The target is a Holliday junction resolvase from Bacillota.

Target sequence: MIEFTVLGEPVAQGRPKFSTVGGFPRAYDPAKSRDYKDYVRLAAREFAPAALLEGALGIAVIAYRSTPKSFSKKRAEAAERGEILPISKPDADNYLKGVKDALKGIIWKDDSQVVDAFVKKRYSSKPRIEIKIKELQ

Starting nanobody, numbered sequentially along its chain: EVQLVESGGGLVQTGGSLRLSCTASGSISNFNLMGWYRQVPGTQYELVAGILLGRRIYYEDSVKGRFTISRDNAKNTLYLQMNSLKPEDTGMYYCAGYSVSRGRKSWGQGTQVTVSS

Predicted starting complex, target first:
């Protein structure tokens, strides 16, 4: 079981952008999404195995978004308990996509190894992403 | 917004050394990640060396044992000591800092390193 937390406001995978630098179209990652993934990669290296995992994996990701400052104290407490849930963008699967992209080549060889995947989107006064990786075989 | 200014680049012979400095306009203790990136003309930026949370150090494999990253919080300065330089190390070197509160990297303007054979 590999388990760690990345502190700070979670950033979901952004849509790829295209440019024509050098006269050819090129897909590239938006700066905010790219910068967040670089941060996740470096945070993950402390927990990386000596050799990349090659078997079947399960992954669980919880993206804790900042509780809106407009919430009353009572509403913020309910949000902390998971009674008020974030239903605005970014979509939960884009948080998962960003984390998987970040961890490929750090923890596992190939995304095809991930056979079980869970993602949750929540509010918290302590914004973060919590990541668990389980070897299934 | 914290501004970053690099210095210490230049022309050096193969096997030589350079010390890059990156001075911040404010406290560098606020960065969760500070690092040096390089860009060879016509390529993407690559992370050369980084400090996570002010203490955990990363080196790209091609520079391990030759480059040393360090920081001085009192001077708000990040350093890259580059030894045993090779022509392949030629490129524009950028200092960058990432804080979770800003959600984006702050970048310097870059300093050119040229290693002649």
């Amino acid at each position: 079981m590999i388990e760690f937390t990345v502190l700070g406001e979670p950033v979901a995978q952004g849509r790829p952008k295209f440019s024509t630098v050098g006269g050819f179209p090129r897909a590239y990652d938006p700066a905010k999404s790219r910068d967040y993934k670089d941060y996740v990669r470096l945070a993950a290296r402390e927990f990386a195995p000596a050799a990349l995992l090659e078997g079947a994996l399960g992954i669980a990701v919880i993206a804790y978004r900042s509780t809106p400052k407009s919430f009353s104290k009572k509403r913020a407490e309910a949000a902390e308990r998971g009674e008020i849930l974030p239903i605005s963008k970014p979509d939960a699967d884009n948080y998962l996509k960003g984390v998987k992209d970040a961890l490929k080549g750090i923890i596992w060889k190939d995304d095809s190894q991930v056979v079980d995947a869970f993602v949750k989107k929540r509010y918290s006064s302590k914004p973060r992403i919590e990541i668990k990786i389980k070897e299934l075989q | 917004e914290v501004q970053l200014v690099e210095s210490g680049g230049g022309l050096v012979q193969t096997g030589g050394s350079l010390r890059l400095s990156c001075t911040a306009s404010g406290s560098i203790s606020n960065f969760n990640l500070m690092g040096w990136y390089r860009q060879v003309p016509g390529t993407q930026y690559e992370l050369v060396a980084g400090i996570l949370l002010g203490r955990r150090i990363y080196y790209e494999d091609s520079v391990k044992g030759r480059f040393t990253i360090s920081r001085d919080n009192a001077k708000n300065t990040l350093y890259l000591q580059m030894n045993s330089l090779k022509p392949e190390d030629t490129g524009m070197y950028y200092c960058a800092g990432y804080s979770v509160s800003r959600g984006r990297k702050s970048w310097g303007q870059g300093t050119q390193v040229t290693v002649s054979s």

All structures and binding effects described here came from computational prediction, not from experiments.

## Candidate 1

Binder Tyr98, in CDR3, lay against Asp35 and Tyr39 on a target helix. Changing Tyr98 to Phe was predicted to make the nanobody bind worse. The ring remained and only the hydroxyl was removed, but the model could not place the candidate reliably, leaving the cause unclear.

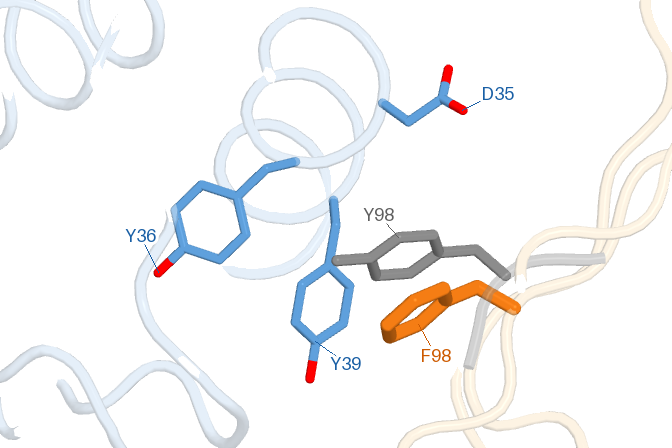
Tyr98 to Phe, overlaid on the earlier pose, with the old side chain gray, the new one orange and target Asp35, Tyr36 and Tyr39 blue. In every panel, a dashed line is a polar contact in that particular model; the text counts only contacts that most of the models share.

## Candidate 2

The replacement Leu52 to Val shortened a CDR2 side chain that touched target Tyr39 and Ala43. This candidate came out behind in the prediction. Its position on the target was uncertain, so no particular contact could be blamed.

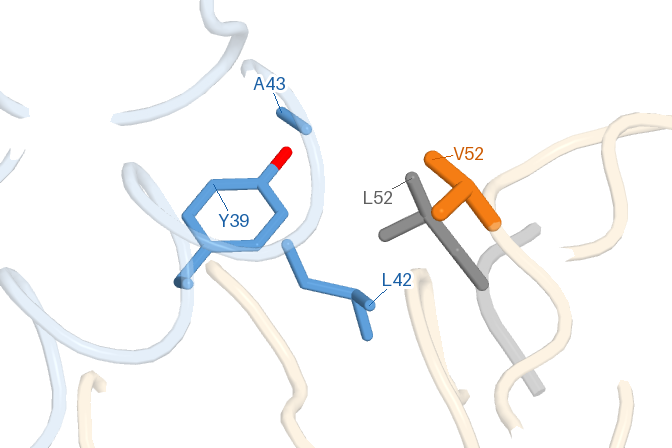
Leu52 to Val beside target Tyr39, Leu42 and Ala43.

## Candidate 3

Tyr58 to Phe was paired with Tyr98 to Ala. Binder Tyr58, in CDR2, had rested on target Leu42 and Arg45, and Tyr98 on Asp35 and Tyr39. A weaker binder was expected. No dependable arrangement emerged; losing the ring at 98 may have hurt, but the two effects could not be separated.

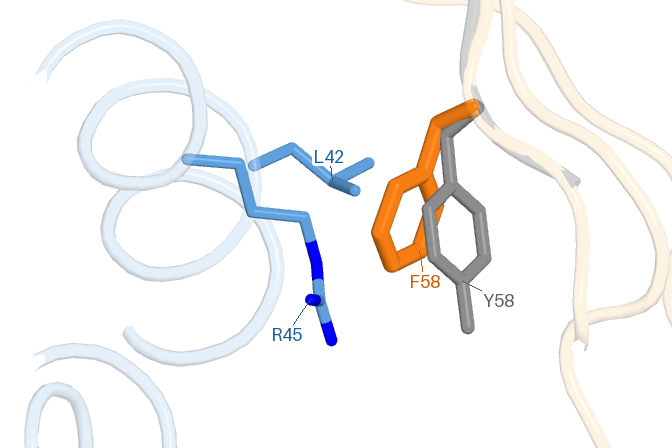
Tyr58 to Phe, overlaid on the earlier pose, near target Leu42 and Arg45.

## Candidate 4

In CDR3, Val100 to Ser altered a residue that touched target Leu7, Gly8 and Tyr39. The candidate was predicted to bind far better and became the working design.

Ser100 stayed against Gly8 and formed a hydrogen bond to the backbone of target Glu9. Binder Tyr98 gained contact with Tyr36 and binder Arg104 with Lys32, although binder Lys105 lost its salt bridge to Asp35. Exposed backbone in a target loop offers polar partners that valine's side chain cannot satisfy, so a small hydroxyl group probably anchored CDR3 better.

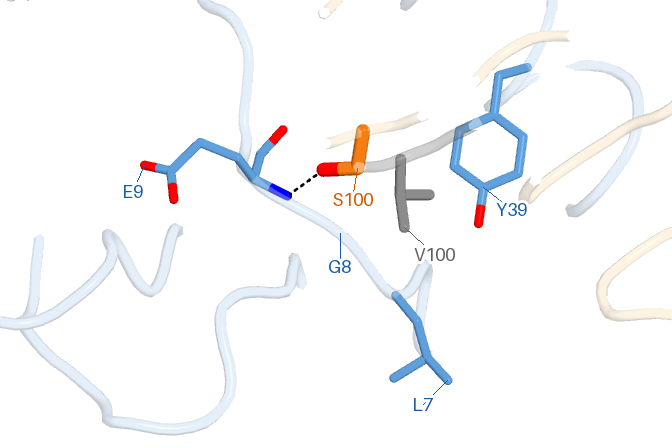
Val100 to Ser with target Leu7, Gly8, Glu9 and Tyr39.

## Candidate 5

Ser100 to Ala came with Lys105 to Ala. The serine had engaged target Gly8 and Glu9, while the lysine had touched Asp35, bonded to it through the backbone and formed a salt bridge with Asp38. The pair was predicted to destabilize the complex greatly. No reliable structure resulted, and losing the hydroxyl, the charge or both could have been responsible.

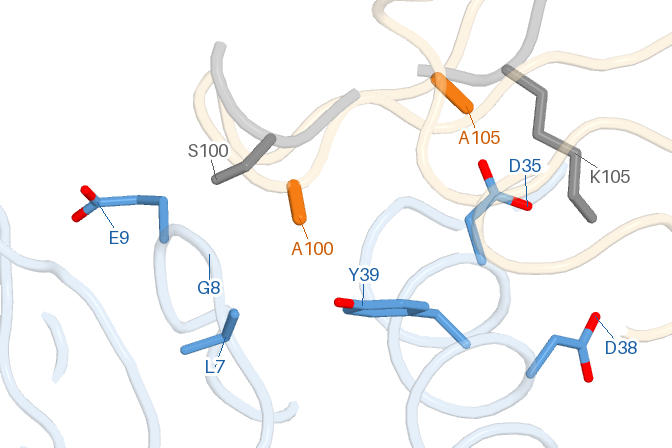
Ser100 to Ala and Lys105 to Ala near target Leu7, Gly8, Glu9, Asp35, Asp38 and Tyr39.

## Candidate 6

Tyr98 to Val removed the binder ring that now met target Asp35, Tyr36 and Tyr39. The result was far inferior by the score. The binding geometry was unresolved, but a short, branched side chain probably could not cover the same stretch of helix.

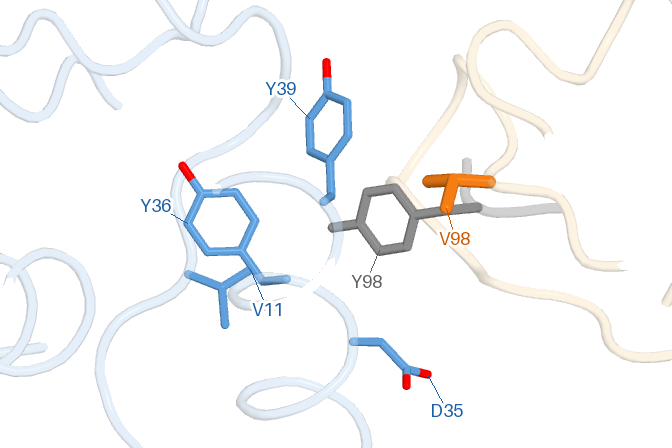
Tyr98 to Val, overlaid on the earlier pose, with target Val11, Asp35, Tyr36 and Tyr39.

## Candidate 7

Ser100 to Lys put a long, positive side chain where serine had touched target Gly8 and bonded to the Glu9 backbone. This was expected to be a much weaker binder. The model found no convincing placement. Lysine might seem a natural partner for Glu9, but it was probably too long to reproduce serine's close approach to the backbone.

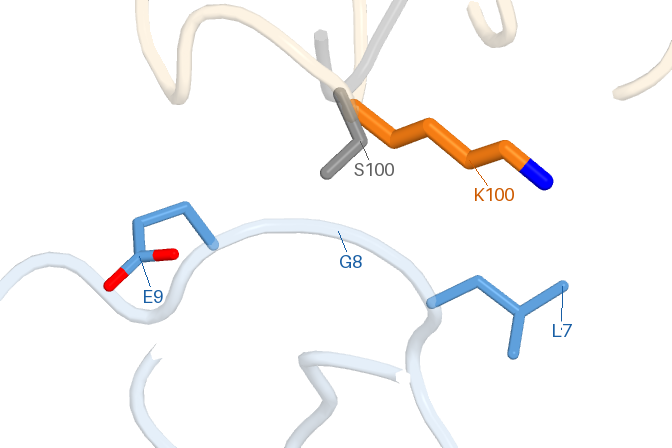
Ser100 to Lys beside target Leu7, Gly8 and Glu9.

## Candidate 8

Tyr98 to Thr and Arg104 to Tyr changed two CDR3 residues, the first lying against target Asp35, Tyr36 and Tyr39, the second against Ala31 and Lys32. The candidate came out far behind in the prediction, with no trustworthy structure. This fitted a need for a ring at 98, although the replacement at 104 may also have contributed.

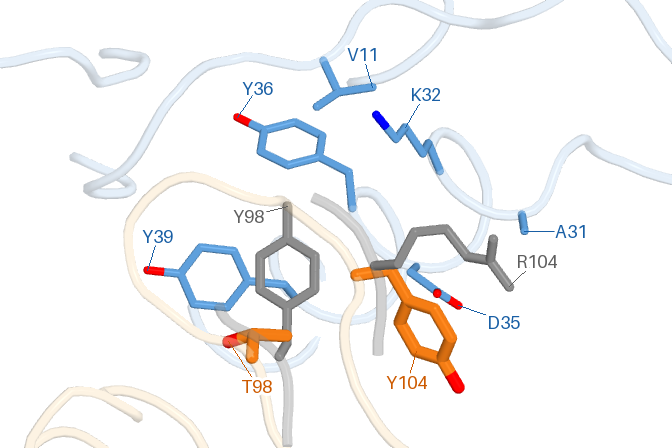
Tyr98 to Thr and Arg104 to Tyr, overlaid on the earlier pose, near target Val11, Ala31, Lys32, Asp35, Tyr36 and Tyr39.

## Candidate 9

Ile57 to Pro accompanied Tyr98 to Phe. Binder Ile57, in CDR2, had no consistent target contact, whereas Tyr98 touched Asp35, Tyr36 and Tyr39. Together they were predicted to stabilize the complex, and both entered the working design.

Phe98 kept all three neighbors, and Pro57 made no lasting contact. Binder Asn32 gained a hydrogen bond to the target Leu7 backbone, and binder Arg55 bonded to the Thr5 backbone and met Phe47. On the binder, Arg56 lost a salt bridge to Glu46, Ser100 left Gly8 and Arg104 left Lys32. Proline may have stiffened CDR2 usefully, but neither replacement could take the credit: Phe98 had been tried alone only before Ser100 was present.

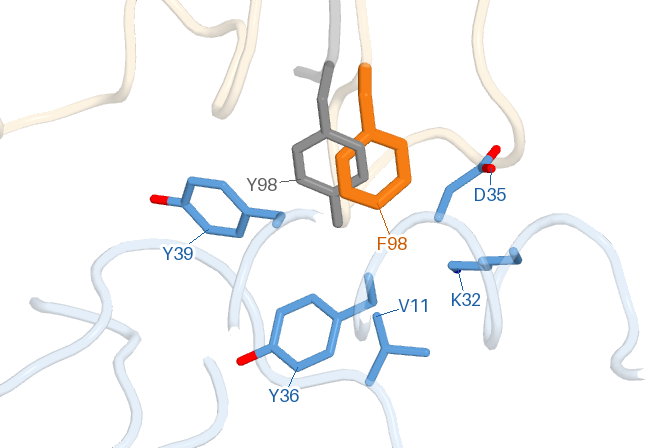
Tyr98 to Phe with target Val11, Lys32, Asp35, Tyr36 and Tyr39.

## Candidate 10

Leu52 to Phe enlarged a binder side chain now nestled against target Tyr39, Leu42 and Ala43. Binding was predicted to be far worse. Phe52 kept Tyr39 and Leu42 but lost Ala43. Binder Leu33 picked up Tyr39, while Ser100 lost a backbone hydrogen bond to target Lys32. The ring was probably too bulky for this patch and disturbed the fit farther along the helix.

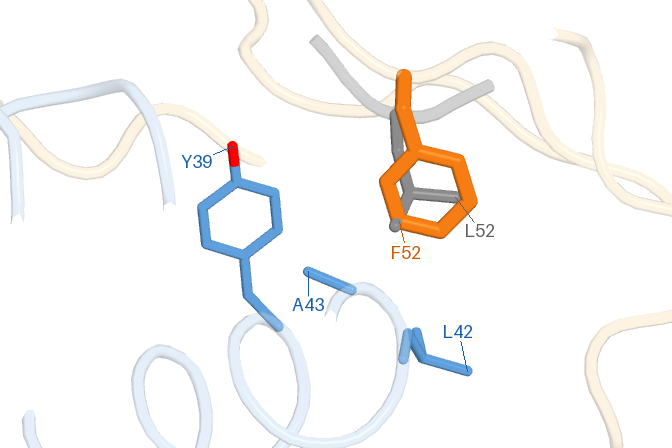
Leu52 to Phe beside target Tyr39, Leu42 and Ala43.

## Candidate 11

Leu53 to Phe and Tyr58 to Val both fell in CDR2, where Leu53 had touched target Leu7 and Tyr58 had covered Leu42 and Arg45. The combination was far inferior by the score and could not be positioned with confidence. Crowding at 53 and lost surface at 58 were both plausible causes.

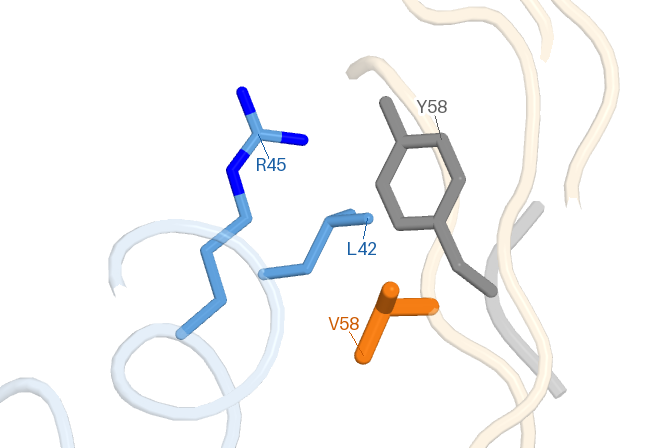
Tyr58 to Val near target Leu42 and Arg45.

## Candidate 12

Leu52 to Phe returned, now with Ser100 to Gly. Binder Leu52 had contacted target Tyr39, Leu42 and Ala43; Ser100 had touched Glu9 and Tyr36 and made hydrogen bonds to Glu9 and Lys32. A much weaker binder was expected, and no clear binding mode appeared. Because Phe52 alone had already been very costly, this said little about glycine.

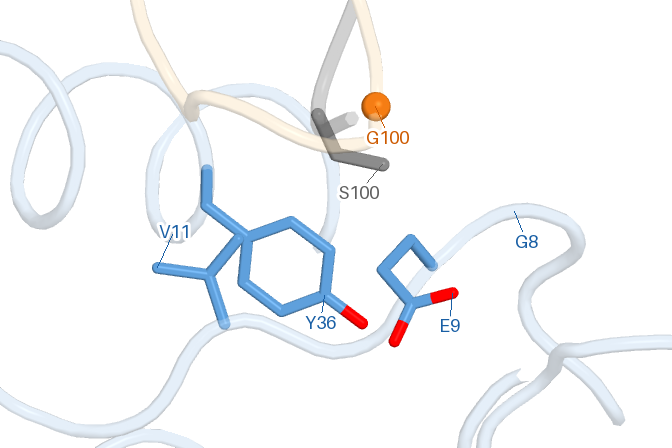
Ser100 to Gly, overlaid on the earlier pose, with target Gly8, Glu9, Val11 and Tyr36.

## Candidate 13

Ser100 to Asp introduced a negative charge at the binder position engaging target Glu9, Tyr36 and Lys32. It was predicted to destabilize the complex severely. The structure was uncertain, but aspartate normally cannot donate a side-chain hydrogen bond as serine does, and Glu9 may have repelled it.

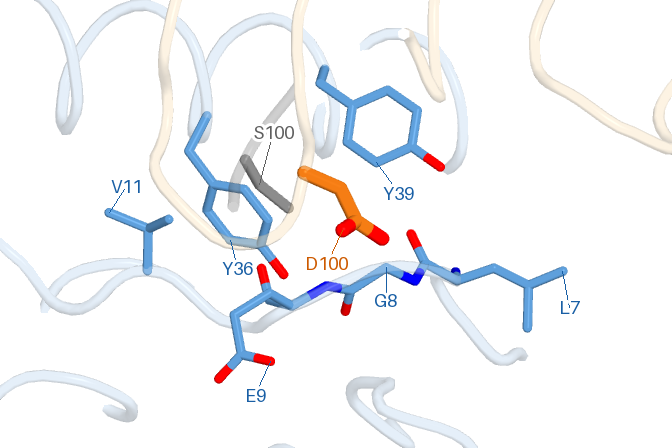
Ser100 to Asp, overlaid on the earlier pose, among target Leu7, Gly8, Glu9, Val11, Tyr36 and Tyr39.

## Candidate 14

Gly103 to Glu added a side chain to a CDR3 residue that only grazed target Lys32. The candidate came out far behind in the prediction and had no settled placement. Any attraction to the lysine was apparently insufficient; glutamate may have crowded the site or favored another loop shape.

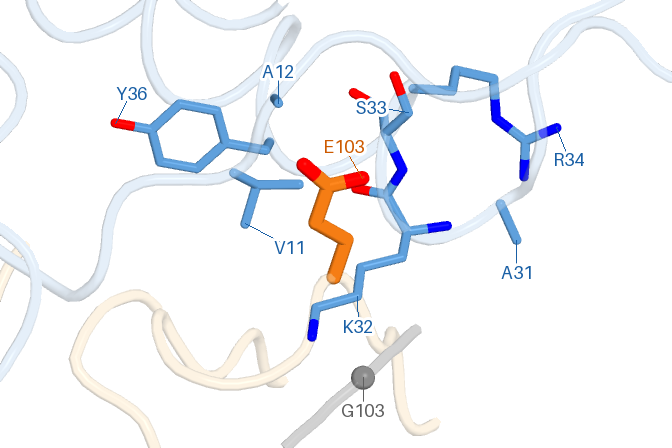
Gly103 to Glu near target Val11, Ala12, Ala31, Lys32, Ser33, Arg34 and Tyr36.

## Candidate 15

Asn32 to Asp changed a CDR1 residue that touched target Tyr39 and hydrogen-bonded to the Leu7 backbone. The nanobody was predicted to bind much worse.

Asp32 kept Tyr39 but lost the hydrogen bond, and the binder shifted. Its Leu33 gained Tyr39, while its Ser100 lost the backbone bond to target Lys32. The two side chains are nearly the same size, so the likely problem was exchanging an amide donor for a charged acceptor.

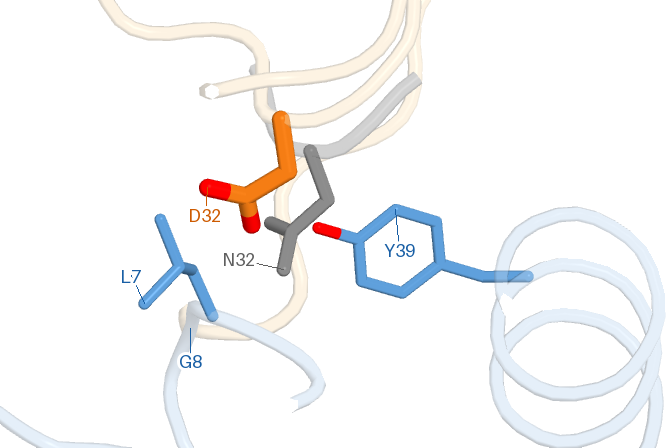
Asn32 to Asp beside target Leu7, Gly8 and Tyr39.

## Candidate 16

Gly103 to Pro restricted the binder backbone at the residue that lightly brushed target Lys32. This candidate was superior by the score and became the working design.

Pro103 itself still made little contact. Binder Arg102 gained a backbone hydrogen bond to Lys32, while binder Arg104 left Ala31 and binder Lys105 lost its backbone bond to Asp35. Proline probably helped by holding CDR3 in a suitable shape, which glutamate would not have enforced.

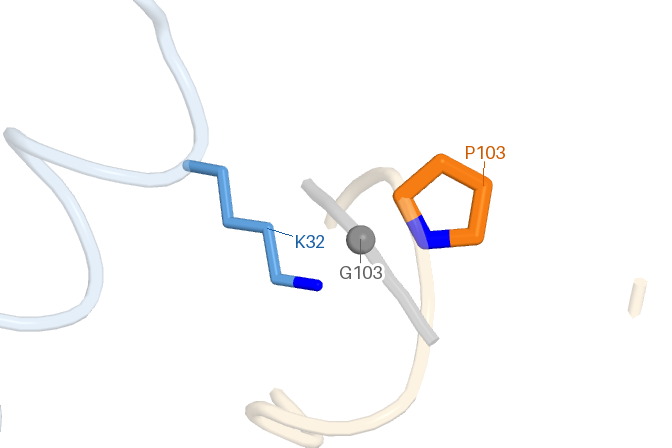
Gly103 to Pro next to target Lys32.

## Candidate 17

Leu52 to Val was tried again, with the binder's leucine now touching target Tyr39, Leu42 and Ala43. This time a stronger binder was expected, and valine joined the working design.

Val52 retained all three contacts. Binder Leu53 reached Tyr39 and binder Arg55 reached Ala43 and Glu46, although framework Leu47 left target Leu42. The smaller side chain may have let CDR2 settle closer. Since the same replacement had been unfavorable in the starting design, its benefit apparently depended on the intervening changes.

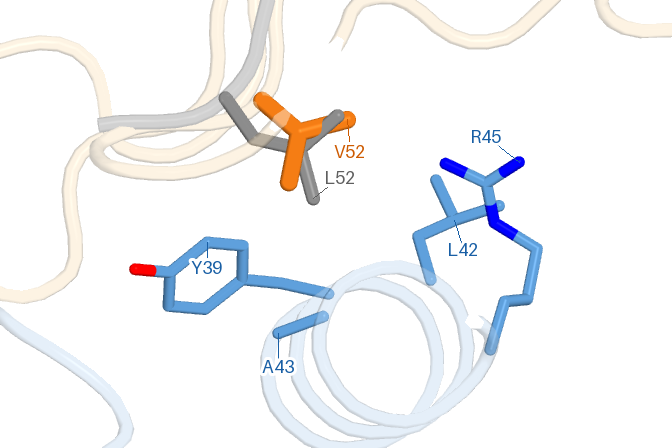
Leu52 to Val with target Tyr39, Leu42, Ala43 and Arg45.

## Candidate 18

Tyr58 to Arg exchanged the binder ring resting on target Leu42 and Arg45 for a positive side chain. The candidate was predicted to bind worse. Arg58 kept both contacts but brought its charge close to that of Arg45, so repulsion was a likely cause. Binder Leu47 regained Leu42, while Leu53 lost Tyr39.

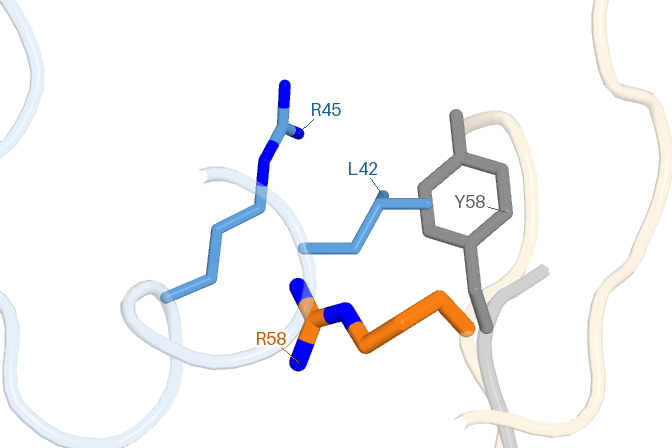
Tyr58 to Arg beside target Leu42 and Arg45.

## What the predictions favor

Candidate 17 was the best overall, with a confidently modelled interface and far better predicted binding than the start. It carried Leu52 to Val, Ile57 to Pro, Tyr98 to Phe, Val100 to Ser and Gly103 to Pro.

Final sequence: EVQLVESGGGLVQTGGSLRLSCTASGSISNFNLMGWYRQVPGTQYELVAGIVLGRRPYYEDSVKGRFTISRDNAKNTLYLQMNSLKPEDTGMYYCAGFSSSRPRKSWGQGTQVTVSS

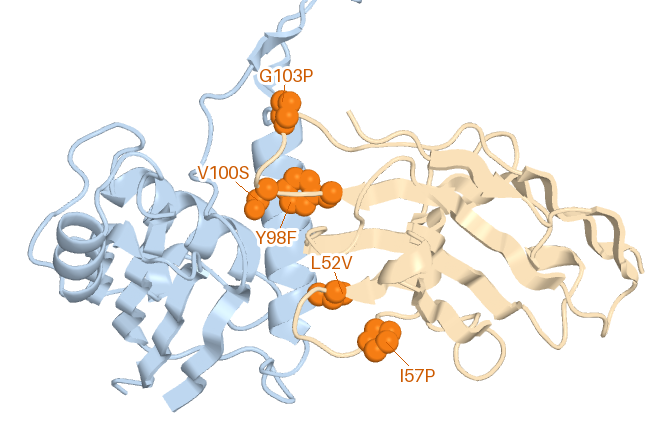
The final complex, with the target pale blue, the binder pale orange and side chains that differ from the start as orange spheres.

The predictions favored hydrophobic cover for the target helix. That meant an aromatic ring at binder position 98 against Asp35, Tyr36 and Tyr39, and a compact aliphatic residue at 52 against Tyr39, Leu42 and Ala43, flanked by Leu33, Leu53 and Tyr58. The best choice within each class appeared to depend on the rest of the binder.

Beside the helix, the target's exposed backbone suited small, neutral hydrogen-bond donors: binder Ser100 for Glu9 and Asn32 for Leu7. Binder Arg55 and Arg56 formed salt bridges with target Glu46, though neither was varied. Proline was favored at 103, and possibly at 57, probably for loop shape.

The predictions argued against small side chains at binder position 98, a bulky ring at 52, valine or charged residues at 100, acidic residues at 32 or 103, and a positive charge at 58 facing target Arg45.